Our target is an Smr domain from Fusobacterium, and our binder is an antibody Fv, numbered sequentially along each chain.

Target: MYNEIDLHHMNFDDALKVFIRKYNLLYKQGHRKEIMVIHGYGSKFLDSKPVIRTKIRAYFLRNKECVKMRLDMNPGITYVMPLKPLPIPRKNKR

Starting design: VH: QVQLVQSGGGVVQPGRSLKLSCLASGYKLREHNMNWVKQRPGRGLEWIGRIIAEVGAIHYNQDFKDRFTISRDKSKNTLYLQMNSLRPEDTAVYYCARETYRGYIDWGQGTLVTVSS VL: DIQMTQSPSTLSASVGDRVTITCKASENVYNALSWYQQKPGKAPKLLIYGASNLQTGVPSRFSGSGSGTDFTLTISSLQPDDFATYYCGQSVSSVSTFGQGTKVEVK

Predicted structure:
């Protein structure tokens, strides 16, 4: 049984904010089972938008003390095991 | 148990405006991406745009961006399509649809808009 | 935009026939391909998601296959309820697109 966080069609900045908020809420509510993160495929569209899959997986790797990542055969999905609450991201632009 | 109930259609003259409504029940609009899809009589499905779940960002098909506006009222759990400067080629059935990673999993019953002089 | 092209546009078939409809994407959509059924006067209904997964309540005579750019919807033994128009749709791009539709009609 998995909790789900659906981020598809979001850009990375929005997806990360939503993910952290929903993740921390699940954690506060006592949910400790694996979370299915639906980030979509992050197509290499030629567009300027960041590839959400690549960036969010990199975020998980940078936060191994909080989440344990497990890849899925479906490239639009990544699983994370919650270990600790995630820090709220700071603005680092400007 | 998820239902999307549409309203607001009708017959209008070219150049006029209409606002279509899509009332959701069984879930909160902020939980899923919501979409509008156009289908001209006897024709296929054409995506108009989506509003992103919690964040509220809107993606448009460029063909509609100039004249159509998507919005929602979370307190009424209702999605809207504002259609301005209507043309005869806007005559169609308009669907709202709930989107998950599986695609368009729930659809409204459709609203007919007829643009005719 | 990712163009979706279905074949054939119209297909005549009899009850009991095996029906195959194809969908080609102009670029890689991985397995993010859905199939929809639409009957006259009704909204579309999701049949298949992720190229090959049956949506809840869809009869097992429907199946989907393919990945990348080439996809197939198959009805193993056509039933009277299956005469309808079928659409494929991709969800990889932020710009959603559908195939032009395949009408399956009585032979």

The site centres on the target's H8, H9 and M10 loop, flanked by strands carrying E4, D6 and I38, a helix carrying D14, V18, R21 and K22, and a loop containing Y41. Every structure and outcome here is a model's prediction, unverified by experiment. Each round mutates the working design, the best so far.

What does heavy Y101L + light S93R do to binding? The prediction is strongly unfavourable. Heavy Y101, in CDR-H3, lies against the target's I38, while light S93 grazes H9. The variant has no dependable placement, so either the lost ring or the bulky new arginine could be responsible.

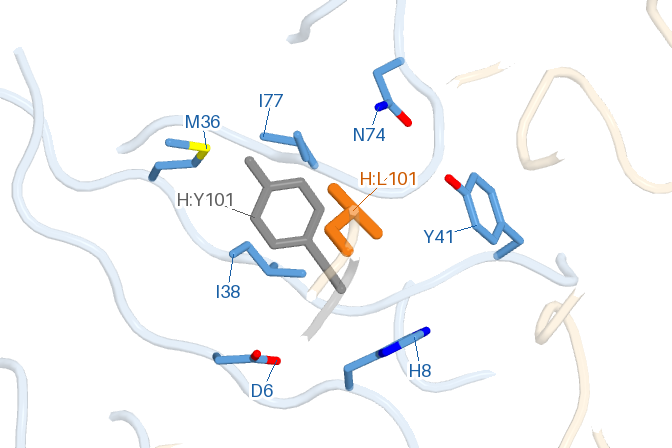
Heavy Y101L near the target's D6, M36 and I38, with the old side chain gray, the new one orange and the target blue. Each close-up shows one of several predicted models, with close polar atoms joined by dashes; some don't hold up in repeat predictions, and the text doesn't count them.

Is binding diminished by heavy Y101E + light Y30F? Yes, greatly, the model predicts, and it cannot settle on a pose. Light Y30, beside the target's Y41, loses only its hydroxyl. Putting a carboxylate by hydrophobic I38 seems the harsher change, though that is an inference.

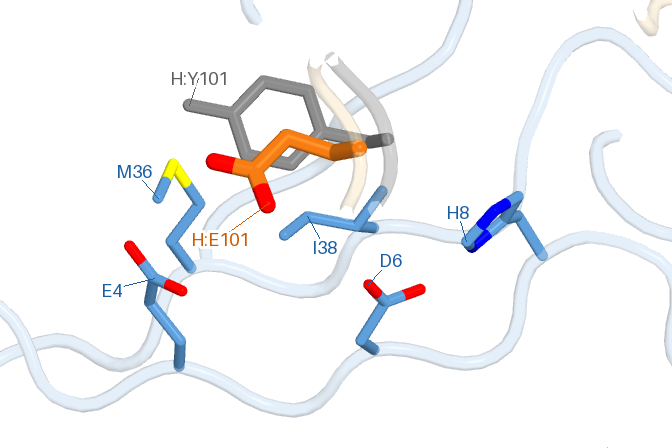
Heavy Y101E laid onto the earlier pose, near the target's E4, D6 and I38.

Would heavy T100L + light S93R improve, impair or maintain binding? It likely impairs it badly, leaving the pose uncertain. Heavy T100 hydrogen-bonds to the target's H8 through its backbone, which leucine could also do. Light S93R has now featured in two setbacks, making it a suspect.

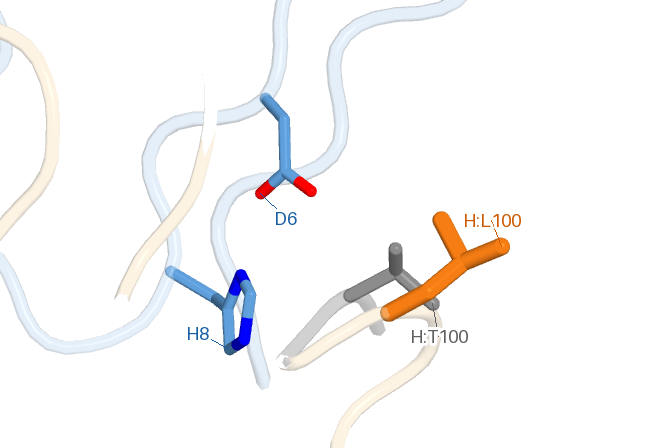
Heavy T100L laid onto the earlier pose, near the target's D6 and H8.

Is heavy I52T + E54S worth making for tighter binding? No, it is predicted to bind far worse, with no reliable pose. In CDR-H2, I52 covers the target's H9 and M10, and E54 forms salt bridges with R21 and K22. Small polar replacements probably give up both hydrophobic cover and charge pairing.

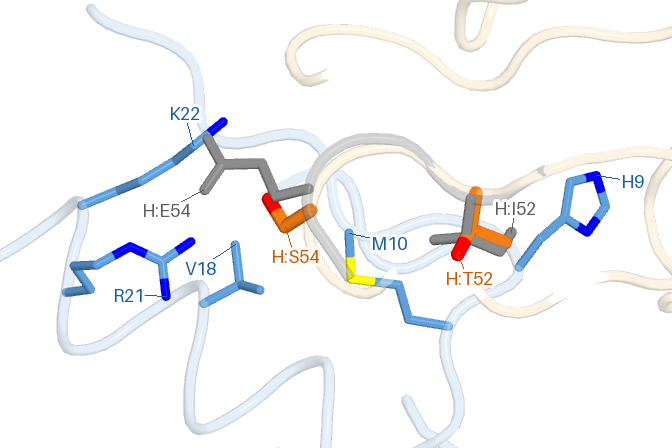
Heavy I52T + E54S laid onto the earlier pose, near the target's H9, M10, R21 and K22.

Does light Y30M + S91T cost us anything? Yes, predicted binding falls and the placement becomes doubtful. Flexible methionine may be a poor substitute for a flat ring against the target's Y41, and threonine adds a branch where light S91 just reaches H9.

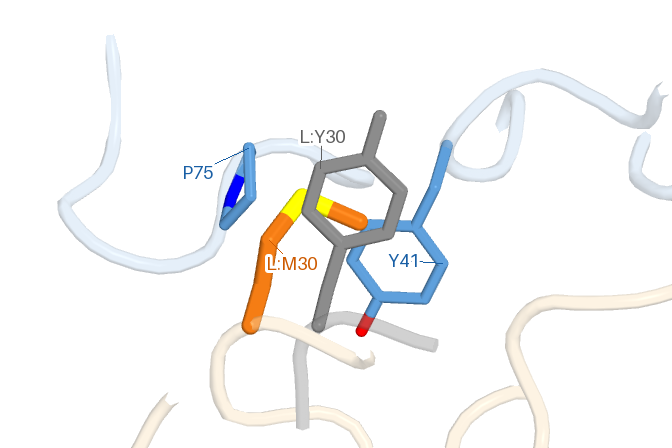
Light Y30M beside the target's Y41 and P75.

How does heavy N33Y + I52Y affect binding? Favourably, in the model, and this becomes the working design. Heavy N33, in CDR-H1, offered a hydrogen bond to the target's H8 backbone. Tyrosine spreads across H8, H9 and M10 and bonds to the H9 backbone, while heavy Y52 meets M10 and V18.

The pose shifts too: heavy E31 gains a salt bridge to R21, while heavy E54 lets go of K22 and heavy R50 loses its hydrogen bond to H9. Broader coverage of the loop plausibly outweighs those losses.

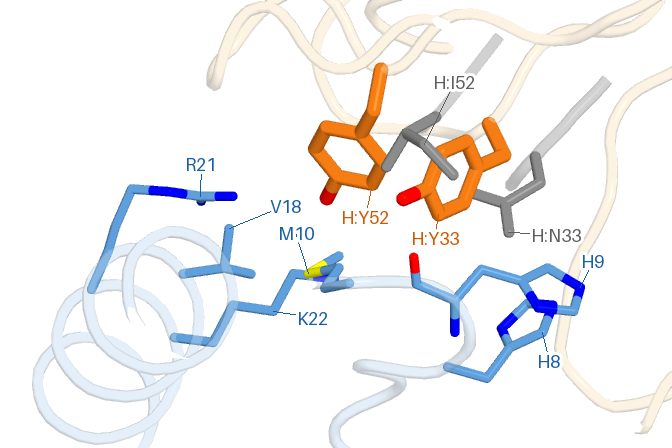
Heavy N33Y + I52Y around the target's H8, H9, M10 and V18.

Is binding diminished by light E27L + Y30F? Yes, it is predicted to weaken. Light F30 still rests against the target's Y41 and P75, but light 27 trades a salt bridge with K44 for hydrophobic contact with L46. That trade may be the cost, although heavy Y101 also slips away from D6.

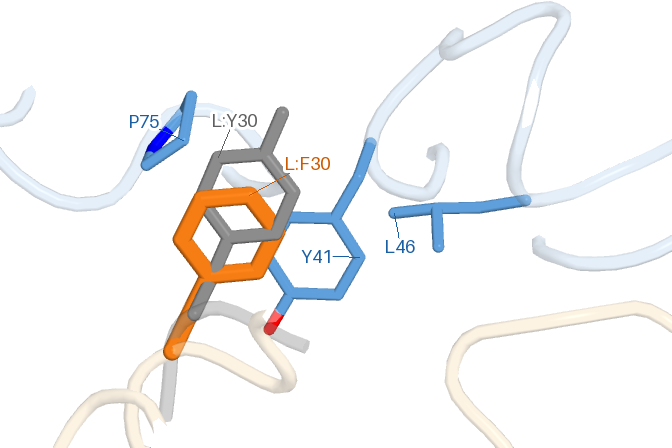
Light Y30F near the target's Y41, L46 and P75.

Should heavy Y33N + A57N improve, impair or maintain binding? We expect a severe impairment, with no trustworthy pose. The reversion removes the ring spanning the target's H8 to M10, which fits the idea that this ring matters. However, heavy 57, at the fringe of D14, grows at the same time.

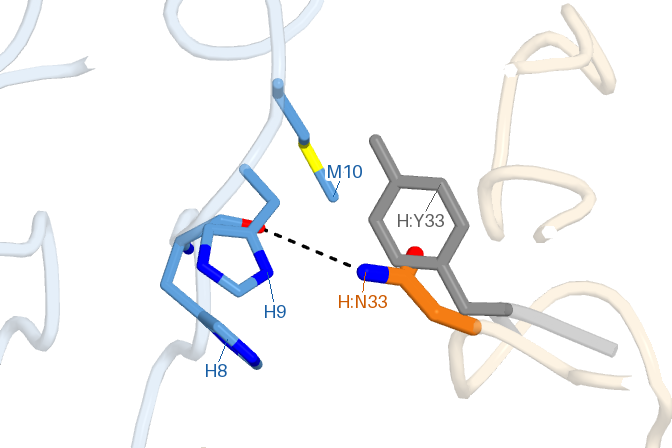
Heavy Y33N beside the target's H8, H9 and M10.

Would heavy Y101D + light V95D be worth synthesizing? No, it probably binds far worse, and the model cannot place it securely. In the working design, heavy Y101 lies along the target's E4, D6 and I38, hydrogen-bonding to E4 and, through its backbone, to D6. Aspartate there would face like charges, while light D95 puts a charge where valine met the target's F45.

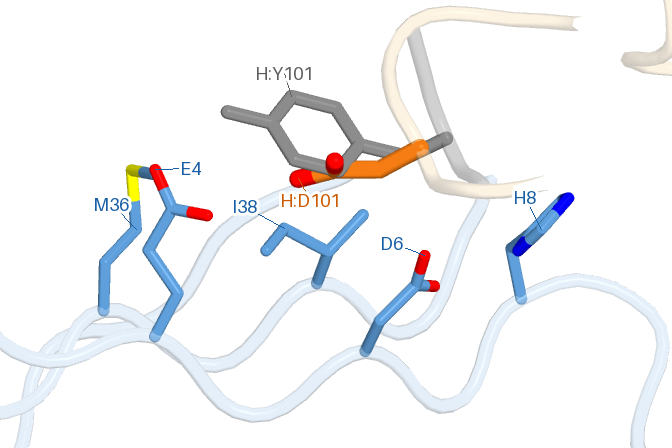
Heavy Y101D laid onto the earlier pose, near the target's E4, D6 and I38.

Is there a price for heavy Y52I + light V92R? No, predicted binding gains, and we carry both forward. Restored heavy I52 returns to the target's H9 and M10. Light R92, in CDR-L3, keeps valine's contact with Y41 and adds a hydrogen bond to the G42 backbone, a job suited to its long, polar-tipped side chain.

Heavy E54 regains K22, heavy E31 releases R21, and heavy Y33 moves its hydrogen bond to the H8 backbone. We cannot divide the credit between the mutations, but the tyrosine at heavy 52 is evidently dispensable.

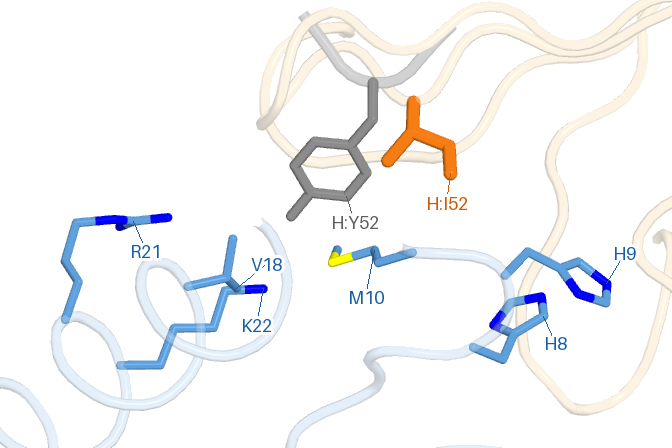
Heavy Y52I near the target's H9, M10 and V18.

What is the effect of light S91R + R92N? It is predicted to be very unfavourable. Light R91 bonds to the target's H9 through its backbone, but the shorter N92 only skims Y41 and G42. Heavy Y101 also loses E4, so moving the arginine next door seems to disturb more than its own loop.

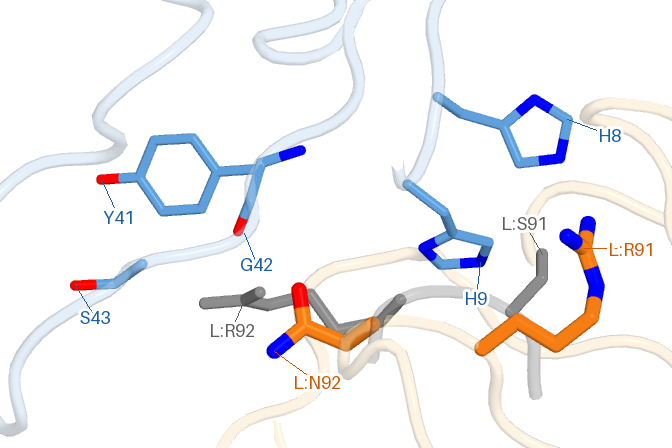
Light S91R + R92N near the target's H9, Y41 and G42.

Does heavy H59N + E99F diminish binding? Yes, sharply in the prediction, and no clear pose remains. Heavy H59 leans on the target's H9, and heavy E99 hydrogen-bonds to H8. Phenylalanine's side chain cannot make that bond, and asparagine offers H9 less surface, so both may contribute.

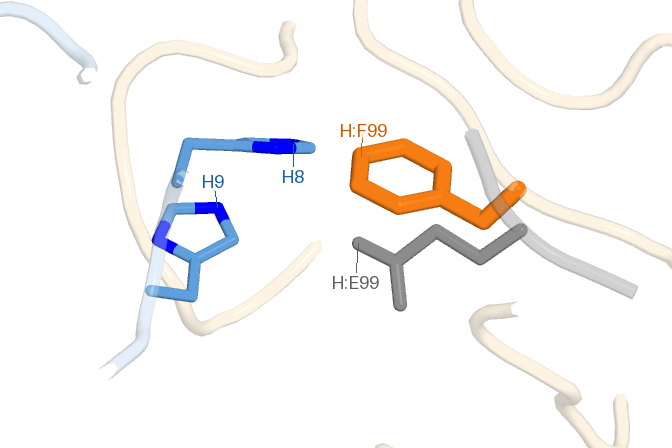
Heavy E99F beside the target's H8 and H9.

Will heavy R50G + light N31F improve, impair or maintain binding? A large impairment is likely, with the binder's position unresolved. Glycine removes the side chain that heavy R50 lays against the target's H9, and phenylalanine cannot reproduce light N31's hydrogen bond to Y41.

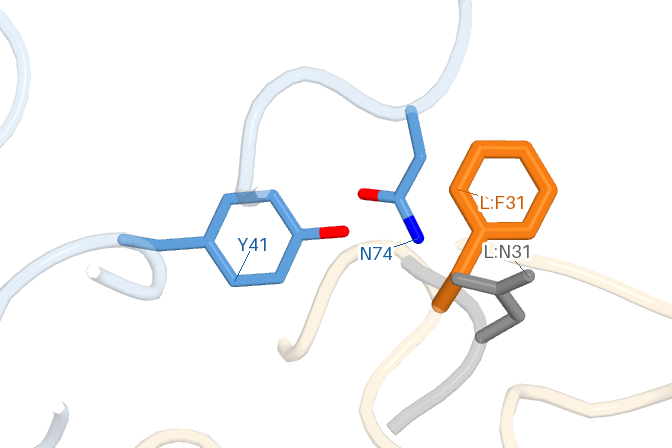
Light N31F near the target's Y41 and N74.

Is heavy Y101R + light R92Y worth making? No, its modelled binding is far worse. Heavy R101 forms a salt bridge with the target's E4 and still reaches I38, but gives up D6. Light Y92 keeps Y41 but loses the G42 hydrogen bond. An attractive charge pair apparently cannot make up for these losses.

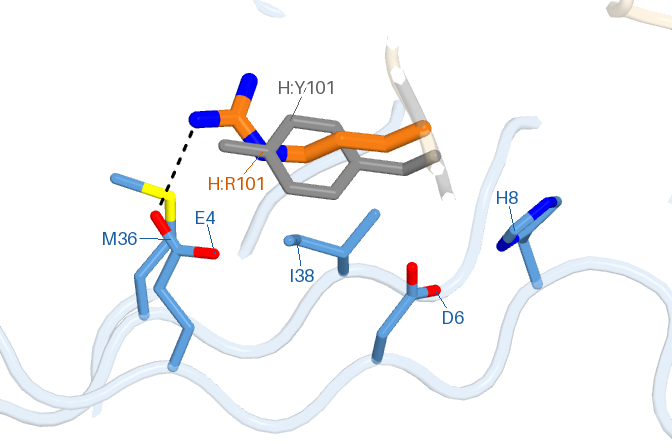
Heavy Y101R near the target's E4, D6 and I38.

Do we lose anything with heavy H59F + light S91L? No, predicted binding roughly holds, so the working design stays. Phenylalanine rests against the target's H9 as histidine did, suggesting that either ring can serve. Light 91 and 93 gain backbone hydrogen bonds to H9 without a clear benefit.

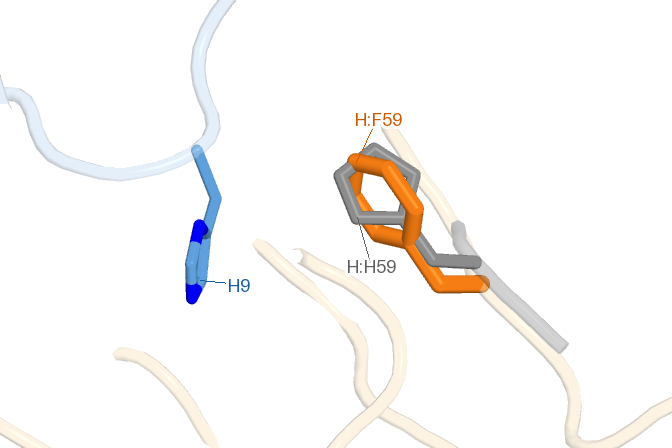
Heavy H59F beside the target's H9.

How does light A32I + R92T change binding? Very unfavourably, by prediction. Light I32 makes fuller contact with the target's Y41 than alanine did, but T92 scarcely reaches Y41 and loses G42. Heavy Y101 also loosens against E4 and D6. Every replacement of light R92 has lost the G42 bond and fared badly, though always alongside another mutation.

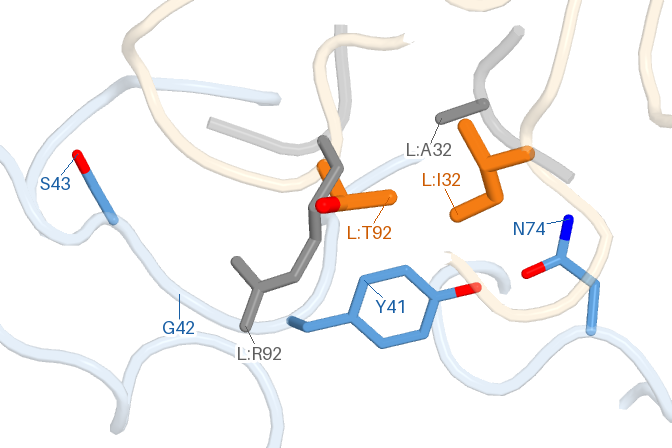
Light A32I + R92T near the target's Y41 and G42.

Is binding diminished by heavy V55T + light S94D? Yes, the model expects it to drop. Heavy T55 keeps valine's contacts with the target's M10 and D14. Light S94 lay against H9, and aspartate now hydrogen-bonds to H9 and S43 and touches F45. The contacts do not readily explain the decline, although heavy E99 sits less snugly against H8, and burying a carboxylate may be costly.

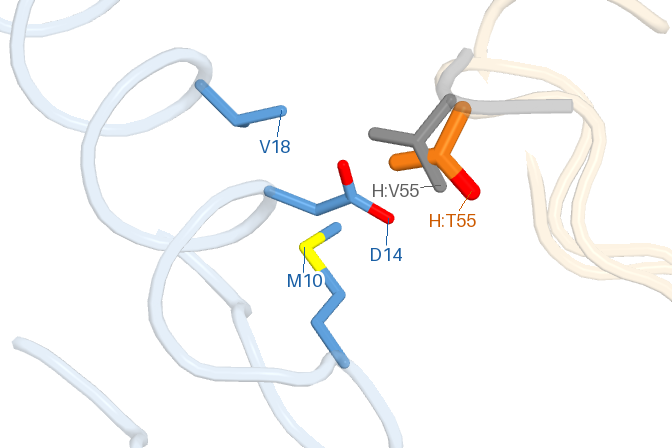
Heavy V55T near the target's M10, D14 and V18.

Would heavy E31W + light S94I improve, impair or maintain binding? It likely improves it, and both mutations join the working design. Heavy E31 had no steady partner, and tryptophan only brushes the target's R21. Light I94 offers H9 more hydrophobic surface than serine did, while the light 91 and 93 backbones bond to H9. Those bonds also appeared without benefit earlier, so isoleucine's fit is a plausible explanation, though it is never tested alone.

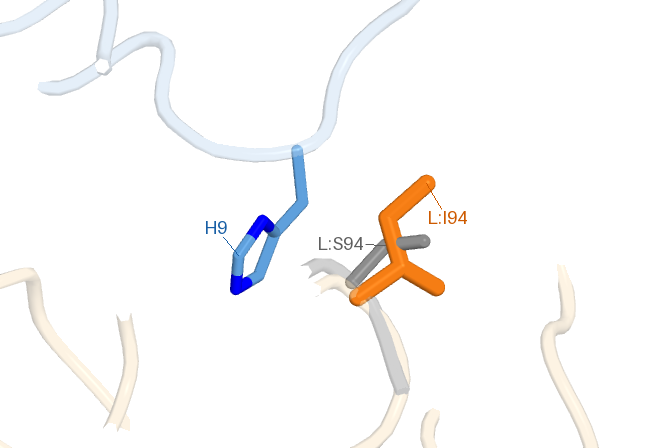
Light S94I beside the target's H9.

This is the best design overall, carrying heavy E31W + N33Y and light V92R + S94I. It is predicted to bind far better than the start, with a confidently modelled interface.

Final design: VH: QVQLVQSGGGVVQPGRSLKLSCLASGYKLRWHYMNWVKQRPGRGLEWIGRIIAEVGAIHYNQDFKDRFTISRDKSKNTLYLQMNSLRPEDTAVYYCARETYRGYIDWGQGTLVTVSS VL: DIQMTQSPSTLSASVGDRVTITCKASENVYNALSWYQQKPGKAPKLLIYGASNLQTGVPSRFSGSGSGTDFTLTISSLQPDDFATYYCGQSRSIVSTFGQGTKVEVK

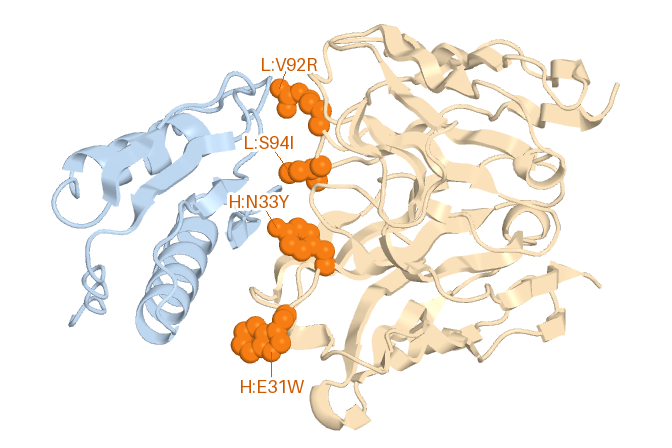
The final complex, with the target pale blue, the binder pale orange and side chains that differ from the start as orange spheres.

So what does this target want? With the caution that mutations were always tested in pairs, the predictions favour enclosing its H8 to M10 loop: tyrosine at heavy 33, a hydrogen-bonding glutamate at heavy 99, arginine at heavy 50, a ring at heavy 59, and hydrophobic isoleucines at heavy 52 and light 94.

Around that centre, they favour heavy Y101 along the target's E4, D6 and I38, and acids at heavy 54 for R21 and K22 and at light 27 for K44. The target's Y41 is best served by light Y30, N31 and R92, with that arginine also reaching the G42 backbone.

They argue against replacing heavy Y101, even with a complementary charge, against shortening light R92, and against arginine at light 91 or 93 or aspartate at light 94 or 95. Extra contacts alone do not ensure better predicted binding, especially when those already holding H8 and the strands loosen.